# Editing a nanobody against an archaeal hydrolase

The surface in question is a patch of beta strands and a neighbouring loop on L-2-amino-thiazoline-4-carboxylic acid hydrolase from Archaea. The binder is a 118-residue nanobody with three variable loops, CDR1 to CDR3. All structures and binding effects here come from computer prediction, not laboratory measurement.

Target sequence: MVESMFDGVRRSYDLLILYVMKVIEQLGTDKALELLEDASKRQGVITAREMKRKLPDGLSTLDTGAEVYRRFMMDAGAEIKIHKRDETSVTFIIERCPFFESFLDVGVDCGMFLNGLCSNLTLPSIQATLNEFDSDLRVETVLTRESAEEFCLERVYMDI

Starting nanobody: QVQLVESGGGLVRPGGSLRLSCAASGSLTDNIVMGWYRQAPGKQRELVARILEDGIIAYADSVKGRFTISRDNAKNAVYLQMNSLKPEDTAVYYCNALDTSMPPKDYWGQGTQVTVSS

Predicted structure:
């Protein structure tokens, strides 16, 4: 079941990456990033609506952000754990990731995709979802893996 | 400012062993990831191994089972034990420290040459 969900997300993102590469080819990287960010903002609203029905009551702002991130990644079949937590941030270790494996499937170096990190496909959507809960919530990549069997570090934090 | 000092490189025959050391000095936080990268002639720099302050480790596939990374948090030092060395391990090996404070910052050593040849 978890492997089937992982594969489903991976294959869906294979198509998305290939489509974004066509947009880059036709319109250039800057326009492709703009269009992706616009779509991601809409996706964030949709995702936040769903999560607001499911999140526990009474969470702090930071805990809300951490739970949004956790559900996004867990629903995709990614293997994540909390690595560190302090008063203003939660850092996750991401072990197995279907989004990274999509880059491997299509043969694209995720570090060079859209002039940046492979998370440029996912972080705008997560950030857009966070924005619907609290405008002080942020997500960022701390450490990017270089192979599928490594890990990444990503952090949800409060920008006060 | 952080300084990283590598040692232990050299010339070794195939099948041999070397132990690299790297010590960090300066103002590091408690939130550091340390590791080793290498760059062979004509190739891009690649990860070899890294270790978090709590002991979580990652290895490149090409070195799993042959190389072992360890660290001494009291000394802010990291070590790379390289066994069963092959000619394709020939490279300049760089120590890296990633301070995961906000914003994250990378620090790099000068590199130490490892040469594996008959």
């Amino acid at each position: 079941m978890v492997e089937s969900m992982f594969d489903g997300v991976r294959r869906s993102y294979d198509l998305l990456i290939l489509y974004v590469m066509k947009v880059i080819e036709q319109l250039g990287t800057d326009k492709a990033l703009e269009l992706l960010e616009d779509a991601s903002k809409r996706q964030g609203v949709i995702t936040a609506r769903e999560m607001k029905r499911k999140l526990p009551d009474g969470l702090s702002t930071l805990d809300t952000g951490a739970e949004v991130y956790r559900r996004f990644m867990m629903d995709a079949g990614a293997e994540i754990k909390i690595h560190k937590r302090d008063e203003t941030s939660v850092t996750f270790i991401i072990e197995r990731c279907p989004f990274f494996e999509s880059f491997l499937d299509v043969g694209v170096d995720c570090g060079m995709f859209l002039n940046g990190l492979c998370s440029n496909l996912t972080l705008p959507s997560i950030q857009a979802t966070l924005n619907e809960f609290d405008s002080d919530l942020r997500v960022e990549t701390v450490l990017t893996r270089e192979s599928a069997e490594e890990f990444c570090l990503e952090r949800v934090y409060m920008d006060i | 400012q952080v300084q990283l000092v590598e040692s232990g490189g050299g010339l070794v025959r195939p099948g041999g062993s070397l132990r690299l050391s790297c010590a960090a000095s300066g103002s590091l936080t408690d939130n550091i990831v340390m590791g080793w990268y290498r760059q062979a002639p004509g190739k891009q720099r690649e990860l070899v191994a890294r270790i978090l302050e709590d002991g979580i480790i990652a290895y490149a596939d090409s070195v799993k089972g042959r190389f072992t990374i360890s660290r001494d948090n009291a000394k802010n030092a990291v070590y790379l034990q390289m066994n069963s060395l092959k000619p394709e391990d020939t490279a300049v090996y760089y120590c890296n420290a990633l301070d995961t404070s906000m914003p994250p910052k990378d620090y790099w050593g000068q590199g130490t040459q490892v040469t594996v040849s008959s």

Numbering is sequential along each chain, without an antibody scheme. Target residues are labelled as such; all others are the binder's. Each trial edits the parent sequence, meaning the best design so far.

## Val33 to Phe, Glu53 to Arg, Ala58 to Trp

Problem: The starting nanobody has no reliable pose, so its contacts are unknown. Would these larger CDR1 and CDR2 residues be predicted to make it bind less well?

Solution: Yes, less well in the model. No dependable pose emerges to explain why, and the edits are dropped.

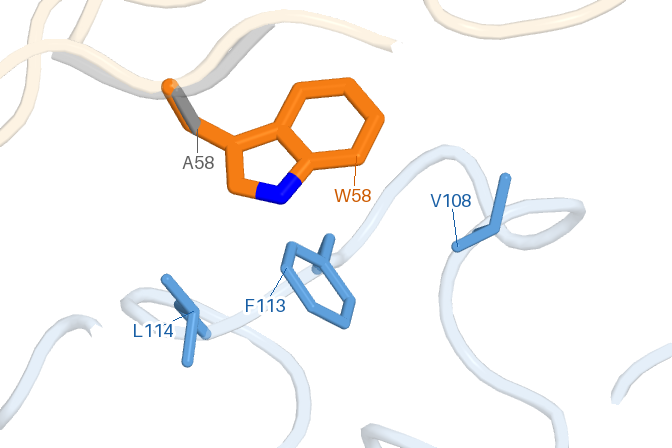
Ala58 to Trp near target Val108, Phe113 and Leu114, with the old binder overlaid on the new pose (old side chain gray, new orange, target residues blue). These views use one predicted model apiece and draw its polar contacts as dashes; some don't hold up in repeat predictions, and the text doesn't count them.

## Thr100 to Leu, Met102 to Gln

Problem: CDR3 trades a hydroxyl for hydrocarbon and a thioether for an amide. What verdict describes the predicted binding consequence?

Solution: Decline. Neither version docks convincingly, so the cause is unclear. The parent sequence stays.

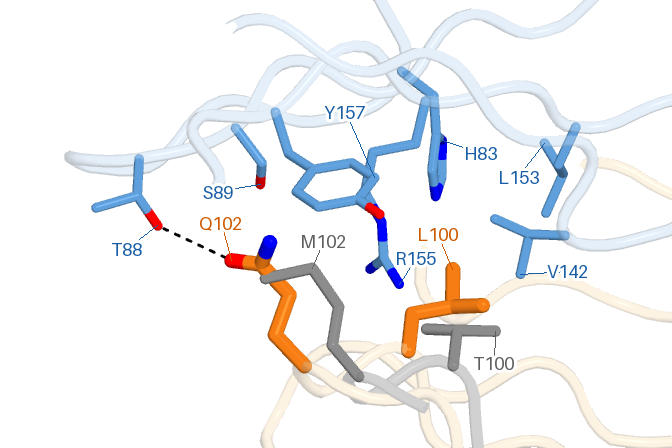
Thr100 to Leu and Met102 to Gln, with target Val142, Arg155 and Tyr157.

## Arg50 to Lys, Tyr59 to Ala

Problem: CDR2 keeps a positive charge and loses an aromatic ring. Predict the consequence for target engagement.

Solution: Probably weaker engagement. There are no trustworthy contacts to interpret, and both edits are discarded.

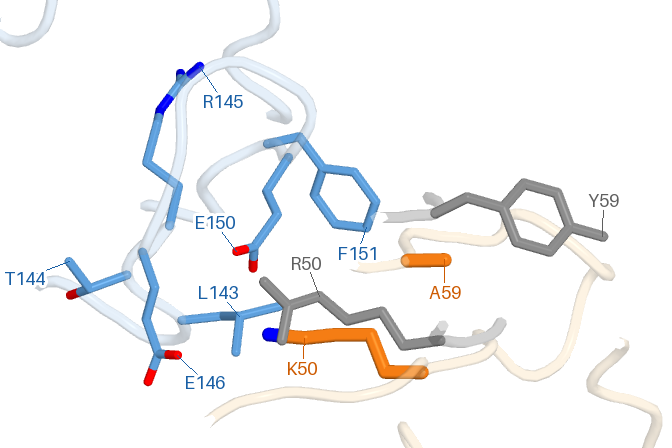
Arg50 to Lys and Tyr59 to Ala, with target Leu143, Glu150 and Phe151.

## Asp54 to Gly, Ile57 to Met, Ser101 to Phe

Problem: What's the verdict on making CDR2 more flexible while adding a ring to CDR3?

Solution: Unfavourable, with weaker predicted binding. The placement remains too uncertain to suggest a reason, and the starting sequence stands.

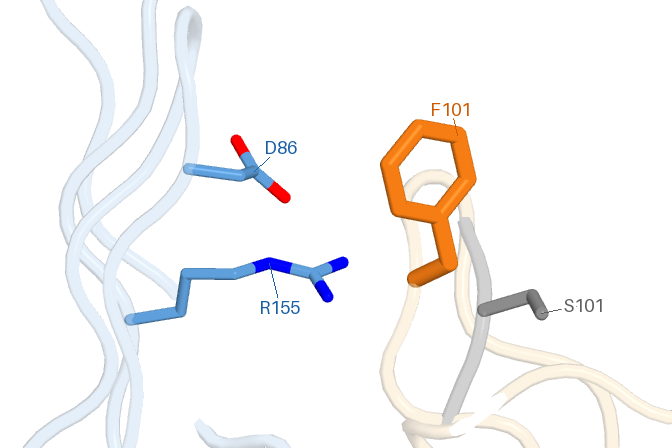
Ser101 to Phe, with target Asp86 and Arg155.

## Ile56 to Arg, Lys105 to Glu

Problem: CDR2 gains a positive charge and CDR3 has one reversed, at positions with no established contacts. Which direction does predicted affinity move?

Solution: Upward, and both edits carry forward. A credible pose appears, with Arg56 forming a salt bridge to target Glu95 and resting against target Ile93, though near the like-charged target Lys81. Glu105 makes no lasting contact, so Arg56 is the likelier contributor, but it is not tested alone.

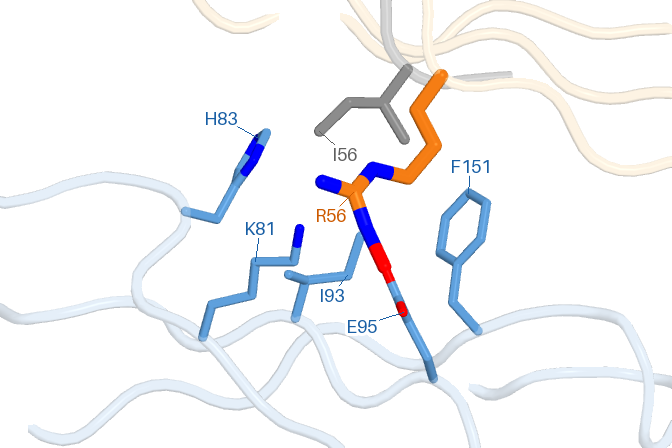
Ile56 to Arg, with target Lys81, Ile93 and Glu95.

## Asp30 to Gly, Arg50 to Lys, Thr100 to Ser

Problem: Asp30 in CDR1 grazes target Lys84. Arg50 lies against target Leu143 and Phe151 and pairs with target Glu150. Thr100 meets target Val142 and makes a backbone hydrogen bond with target Arg155. Would the variant be expected to bind less well?

Solution: Yes, far less well by prediction, and it is set aside. The pose becomes unreliable, perhaps because lysine lacks arginine's flat, multi-bonding tip and serine lacks threonine's methyl group.

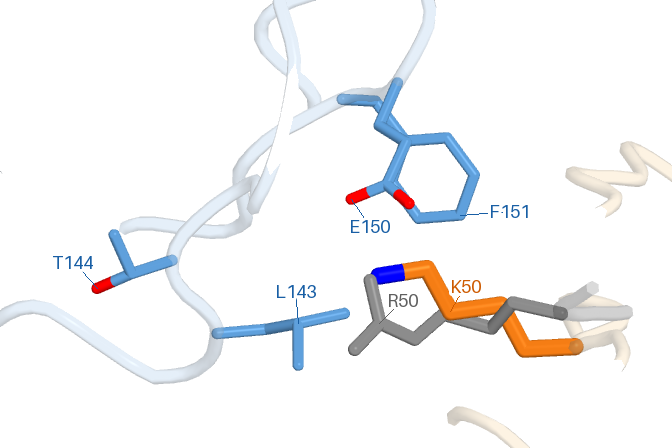
Arg50 to Lys, with target Leu143, Glu150 and Phe151.

## Leu98 to Thr, Ser101 to Arg

Problem: In CDR3, Leu98 rests on target Leu143, and Ser101 brushes target Arg155. What happens to modelled binding?

Solution: Decline. The drop is large, no clear pose survives, and neither edit is kept. Threonine may give up hydrophobic contact, while arginine may repel target Arg155.

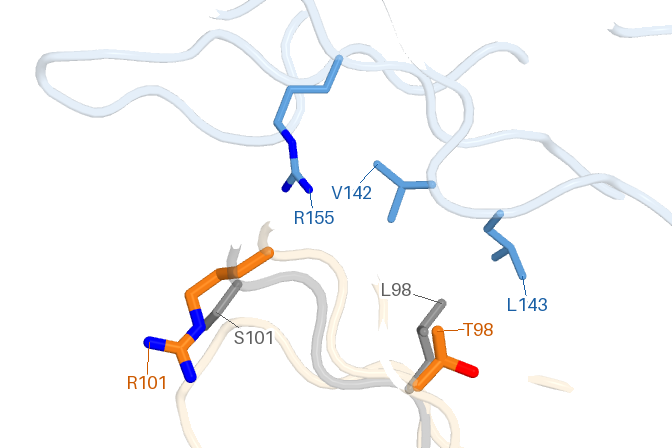
Leu98 to Thr and Ser101 to Arg, overlaid on the parent's pose beside target Val142, Leu143 and Arg155.

## Leu52 to Ile, Glu53 to Arg, Leu98 to Tyr

Problem: Leu52 in CDR2 sits against target His83 and Phe151. Glu53 hydrogen-bonds to target His83 and forms a salt bridge with target Lys84, while Leu98 covers target Leu143. Predict the effect on engagement.

Solution: Probably much weaker engagement, so the parent sequence stays. Docking becomes uncertain. Charge reversal beside target Lys84 is a plausible cause, though replacing either leucine could also spoil the fit.

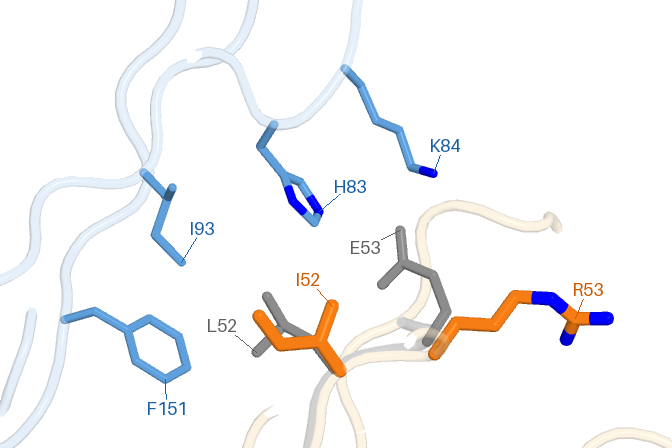
Leu52 to Ile and Glu53 to Arg, overlaid on the parent's pose beside target His83, Lys84 and Phe151.

## Asn31 to Leu, Val33 to Gly

Problem: In CDR1, Asn31 leans on and hydrogen-bonds to target Lys84, and Val33 skims target Leu143 and Leu153. What's the verdict on these edits?

Solution: Unfavourable, with far weaker predicted binding and no settled pose. Leucine's side chain cannot accept that hydrogen bond and glycine may loosen the loop, so either could be responsible. Both are dropped.

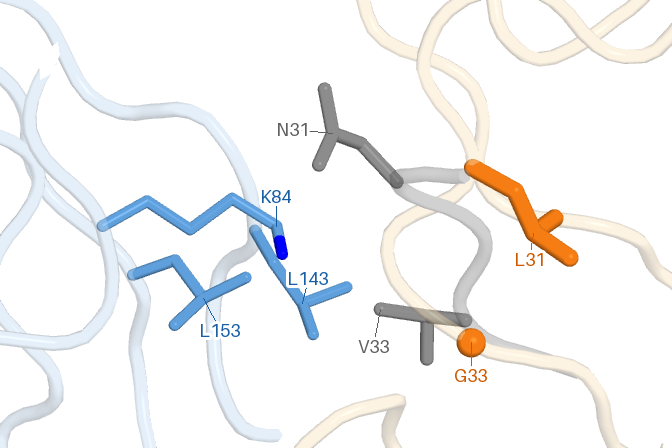
Asn31 to Leu and Val33 to Gly, overlaid on the parent's pose beside target Lys84, Leu143 and Leu153.

## Asp54 to Asn, Ile57 to Thr

Problem: Asp54 just reaches target His83, and Ile57 has no consistent partner. Which way does computed affinity move?

Solution: Upward, and both edits join the parent sequence. Asn54 still grazes target His83, Thr57 brushes target Phe151, and Arg56 no longer sits near target Lys81. Reduced repulsion may help, since the edited residues' own contacts explain little.

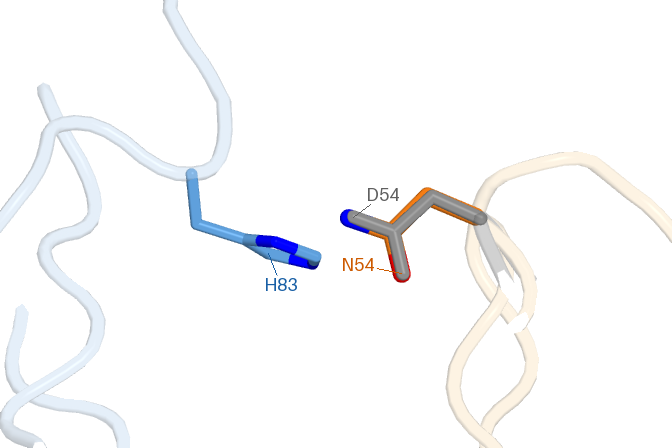
Asp54 to Asn, with target His83.

## Met34 to Trp, Met102 to Arg

Problem: Met34 in CDR1 makes no regular target contact, whereas Met102 lies along target Arg155 and Tyr157. Would this variant be predicted to bind less well?

Solution: No, it is predicted to bind better, and both edits stay. Arg102 keeps that packing and adds a salt bridge to target Glu140 and a hydrogen bond to target Tyr157, which may outweigh the like charge of target Arg155. Framework Leu47 now meets target Glu146, while Pro104 leaves target Val142. Trp34 has no steady partner but could act indirectly.

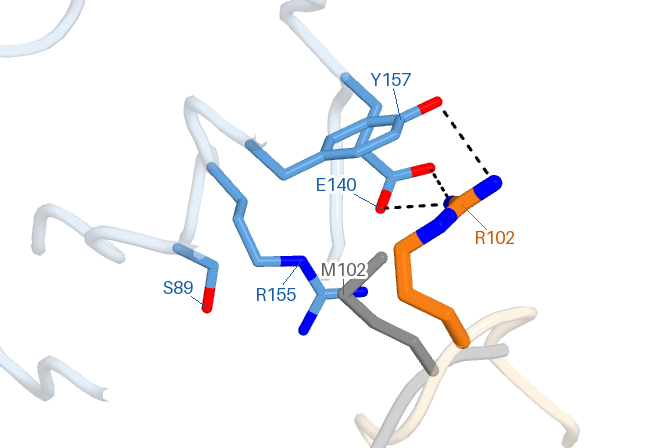
Met102 to Arg, with target Glu140, Arg155 and Tyr157.

## Asn54 to Ser, Ala58 to Leu

Problem: Asn54 lightly touches target His83, and Ala58 nestles against target Glu150 and Phe151. Give the predicted binding consequence.

Solution: Decline. It is steep, and the edits are rejected. Ser54 loses touch with the target. Leu58 keeps alanine's neighbours, but Leu47 shifts from target Glu146 to target Glu150, whose salt bridge with Arg50 breaks. The added bulk may disturb the seating on this target loop.

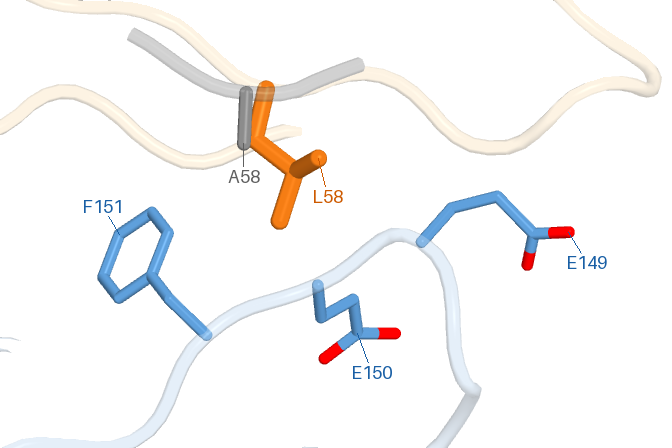
Ala58 to Leu, with target Glu149, Glu150 and Phe151.

## Glu53 to Asp, Arg56 to Ile, Arg102 to Ile

Problem: These residues form salt bridges with target Lys84, Glu95 and Glu140, respectively. Predict how engagement responds.

Solution: Probably weaker engagement, leaving the parent sequence in place. Asp53 preserves glutamate's bonds, and Asn54 gains a hydrogen bond to target His83. The isoleucines retain some packing but lose both arginine salt bridges and the hydrogen bond to target Tyr157, which likely accounts for the decline.

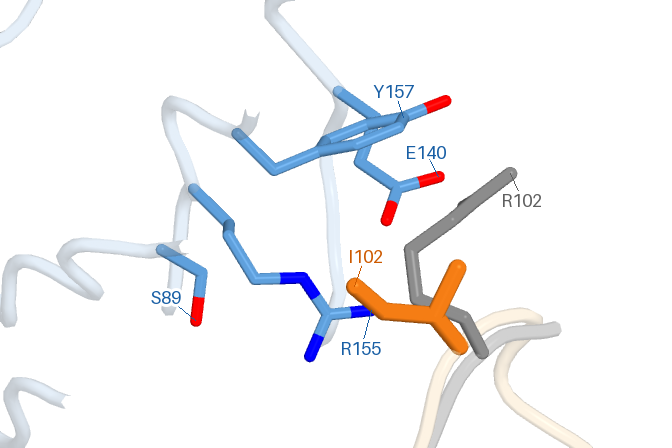
Arg102 to Ile, with target Glu140, Arg155 and Tyr157.

## Val33 to Ala, Ser101 to Asn, Pro104 to Ser

Problem: Val33 now has no stable contact, Ser101 skims target Arg155, and Pro104 grazes target Glu140 and Arg155. What's the verdict?

Solution: Favourable: predicted binding improves, and all three edits are kept. Asn101 hydrogen-bonds to target Lys84 and Asp86 and makes a backbone hydrogen bond with target Arg155. An amide both donates and accepts hydrogen bonds, which may suit these opposite charges, although its effect is not isolated. Ala33 and Ser104 have no lasting partners.

Elsewhere, Leu47 gains a backbone hydrogen bond with target Glu146, Leu52 reaches target Leu153, and Arg56 meets target Ile93. Arg50 loses its salt bridge to target Glu150, which thus appears dispensable, and Thr100 loses its backbone bond with target Arg155.

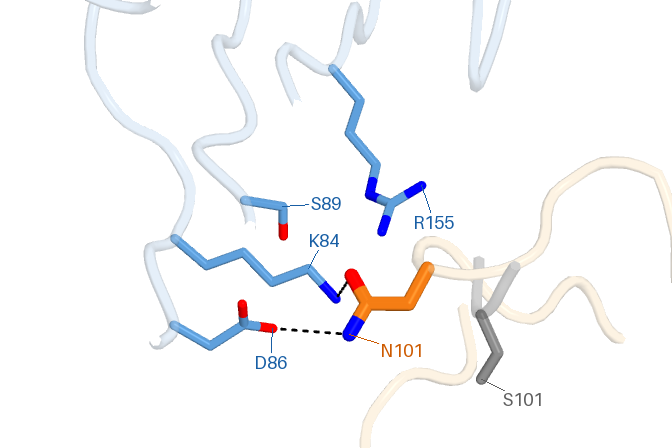
Ser101 to Asn, with target Lys84, Asp86 and Arg155.

## Leu98 to Trp, Pro103 to Trp

Problem: In CDR3, Leu98 presses on target Val142 and Leu143, and Pro103 on target Glu140 and Val142. Where does predicted affinity go?

Solution: Sharply downward, with no reliable pose, and neither edit is retained. The large rings may not fit against this target strand.

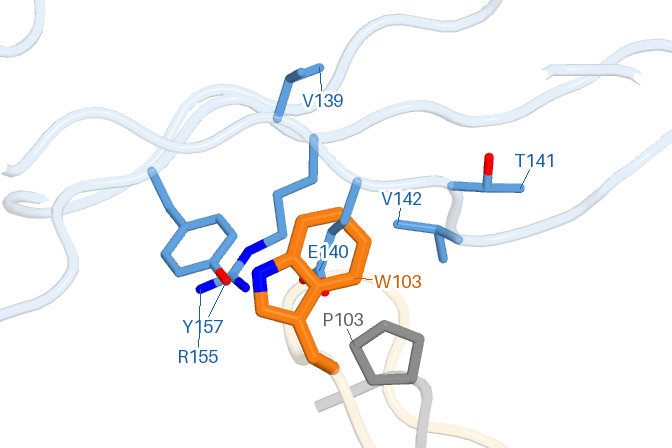
Pro103 to Trp, overlaid on the parent's pose beside target Glu140, Val142 and Arg155.

## Asn31 to Ser, Arg50 to Lys, Pro103 to Val

Problem: Asn31 hydrogen-bonds to target Lys84, Arg50 rests on target Leu143, and Pro103 contacts target Glu140 and Val142. Would the variant be expected to bind less well?

Solution: Yes, far less well in the model, so the parent sequence stands. Ser31 and Lys50 only graze their former partners, and Leu47 loses its backbone bond with target Glu146. Val103 keeps proline's contacts, which tentatively points to the other edits.

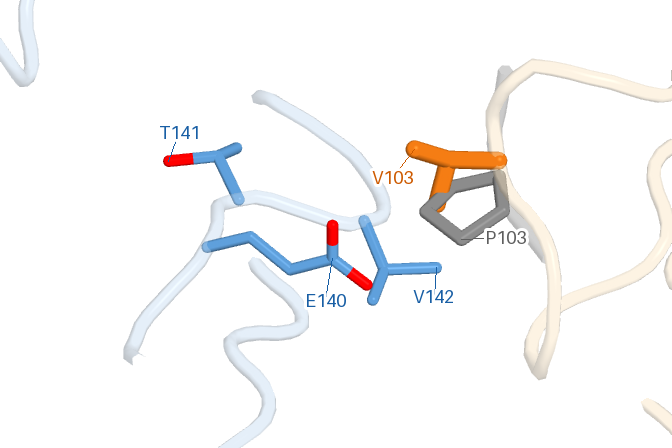
Pro103 to Val, with target Glu140, Thr141 and Val142.

## What this target wants from a binder

The best design carries Val33 to Ala, Met34 to Trp, Asp54 to Asn, Ile56 to Arg, Ile57 to Thr, Ser101 to Asn, Met102 to Arg, Pro104 to Ser and Lys105 to Glu. It is predicted to bind far better than the start, with moderate confidence in its interface.

Final nanobody: QVQLVESGGGLVRPGGSLRLSCAASGSLTDNIAWGWYRQAPGKQRELVARILENGRTAYADSVKGRFTISRDNAKNAVYLQMNSLKPEDTAVYYCNALDTNRPSEDYWGQGTQVTVSS

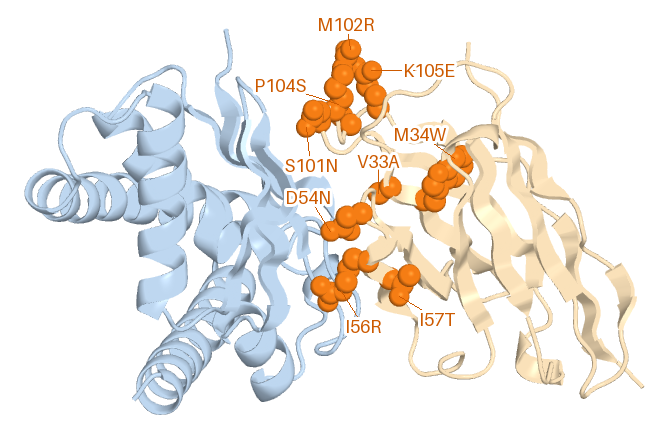
The final complex, with the target pale blue, the binder pale orange and side chains that differ from the start as orange spheres.

The predictions favour matched polar partners along the target's strands: Arg56 for target Glu95, an acid at 53 and an amide at 31 for target Lys84, and Asn101 between target Lys84 and Asp86. Arginine also seems useful at 102, though its pairing with target Glu140 is established only in earlier designs. Leu52, Leu98, Thr100 and Pro103 supply medium-sized side chains for the hydrophobic patch of target Val142, Leu143, Phe151 and Leu153, joined by Arg50 and a small Ala58. Framework Lys64 pairs with target Glu149, despite the nearby like charge of binder Asp61.

Because every trial combines edits, these preferences remain inferences. The predictions favour avoiding lysine at 50, a positive charge at 53, bulk at 58, isoleucine at 56 and 102, and either threonine or an aromatic ring at 98.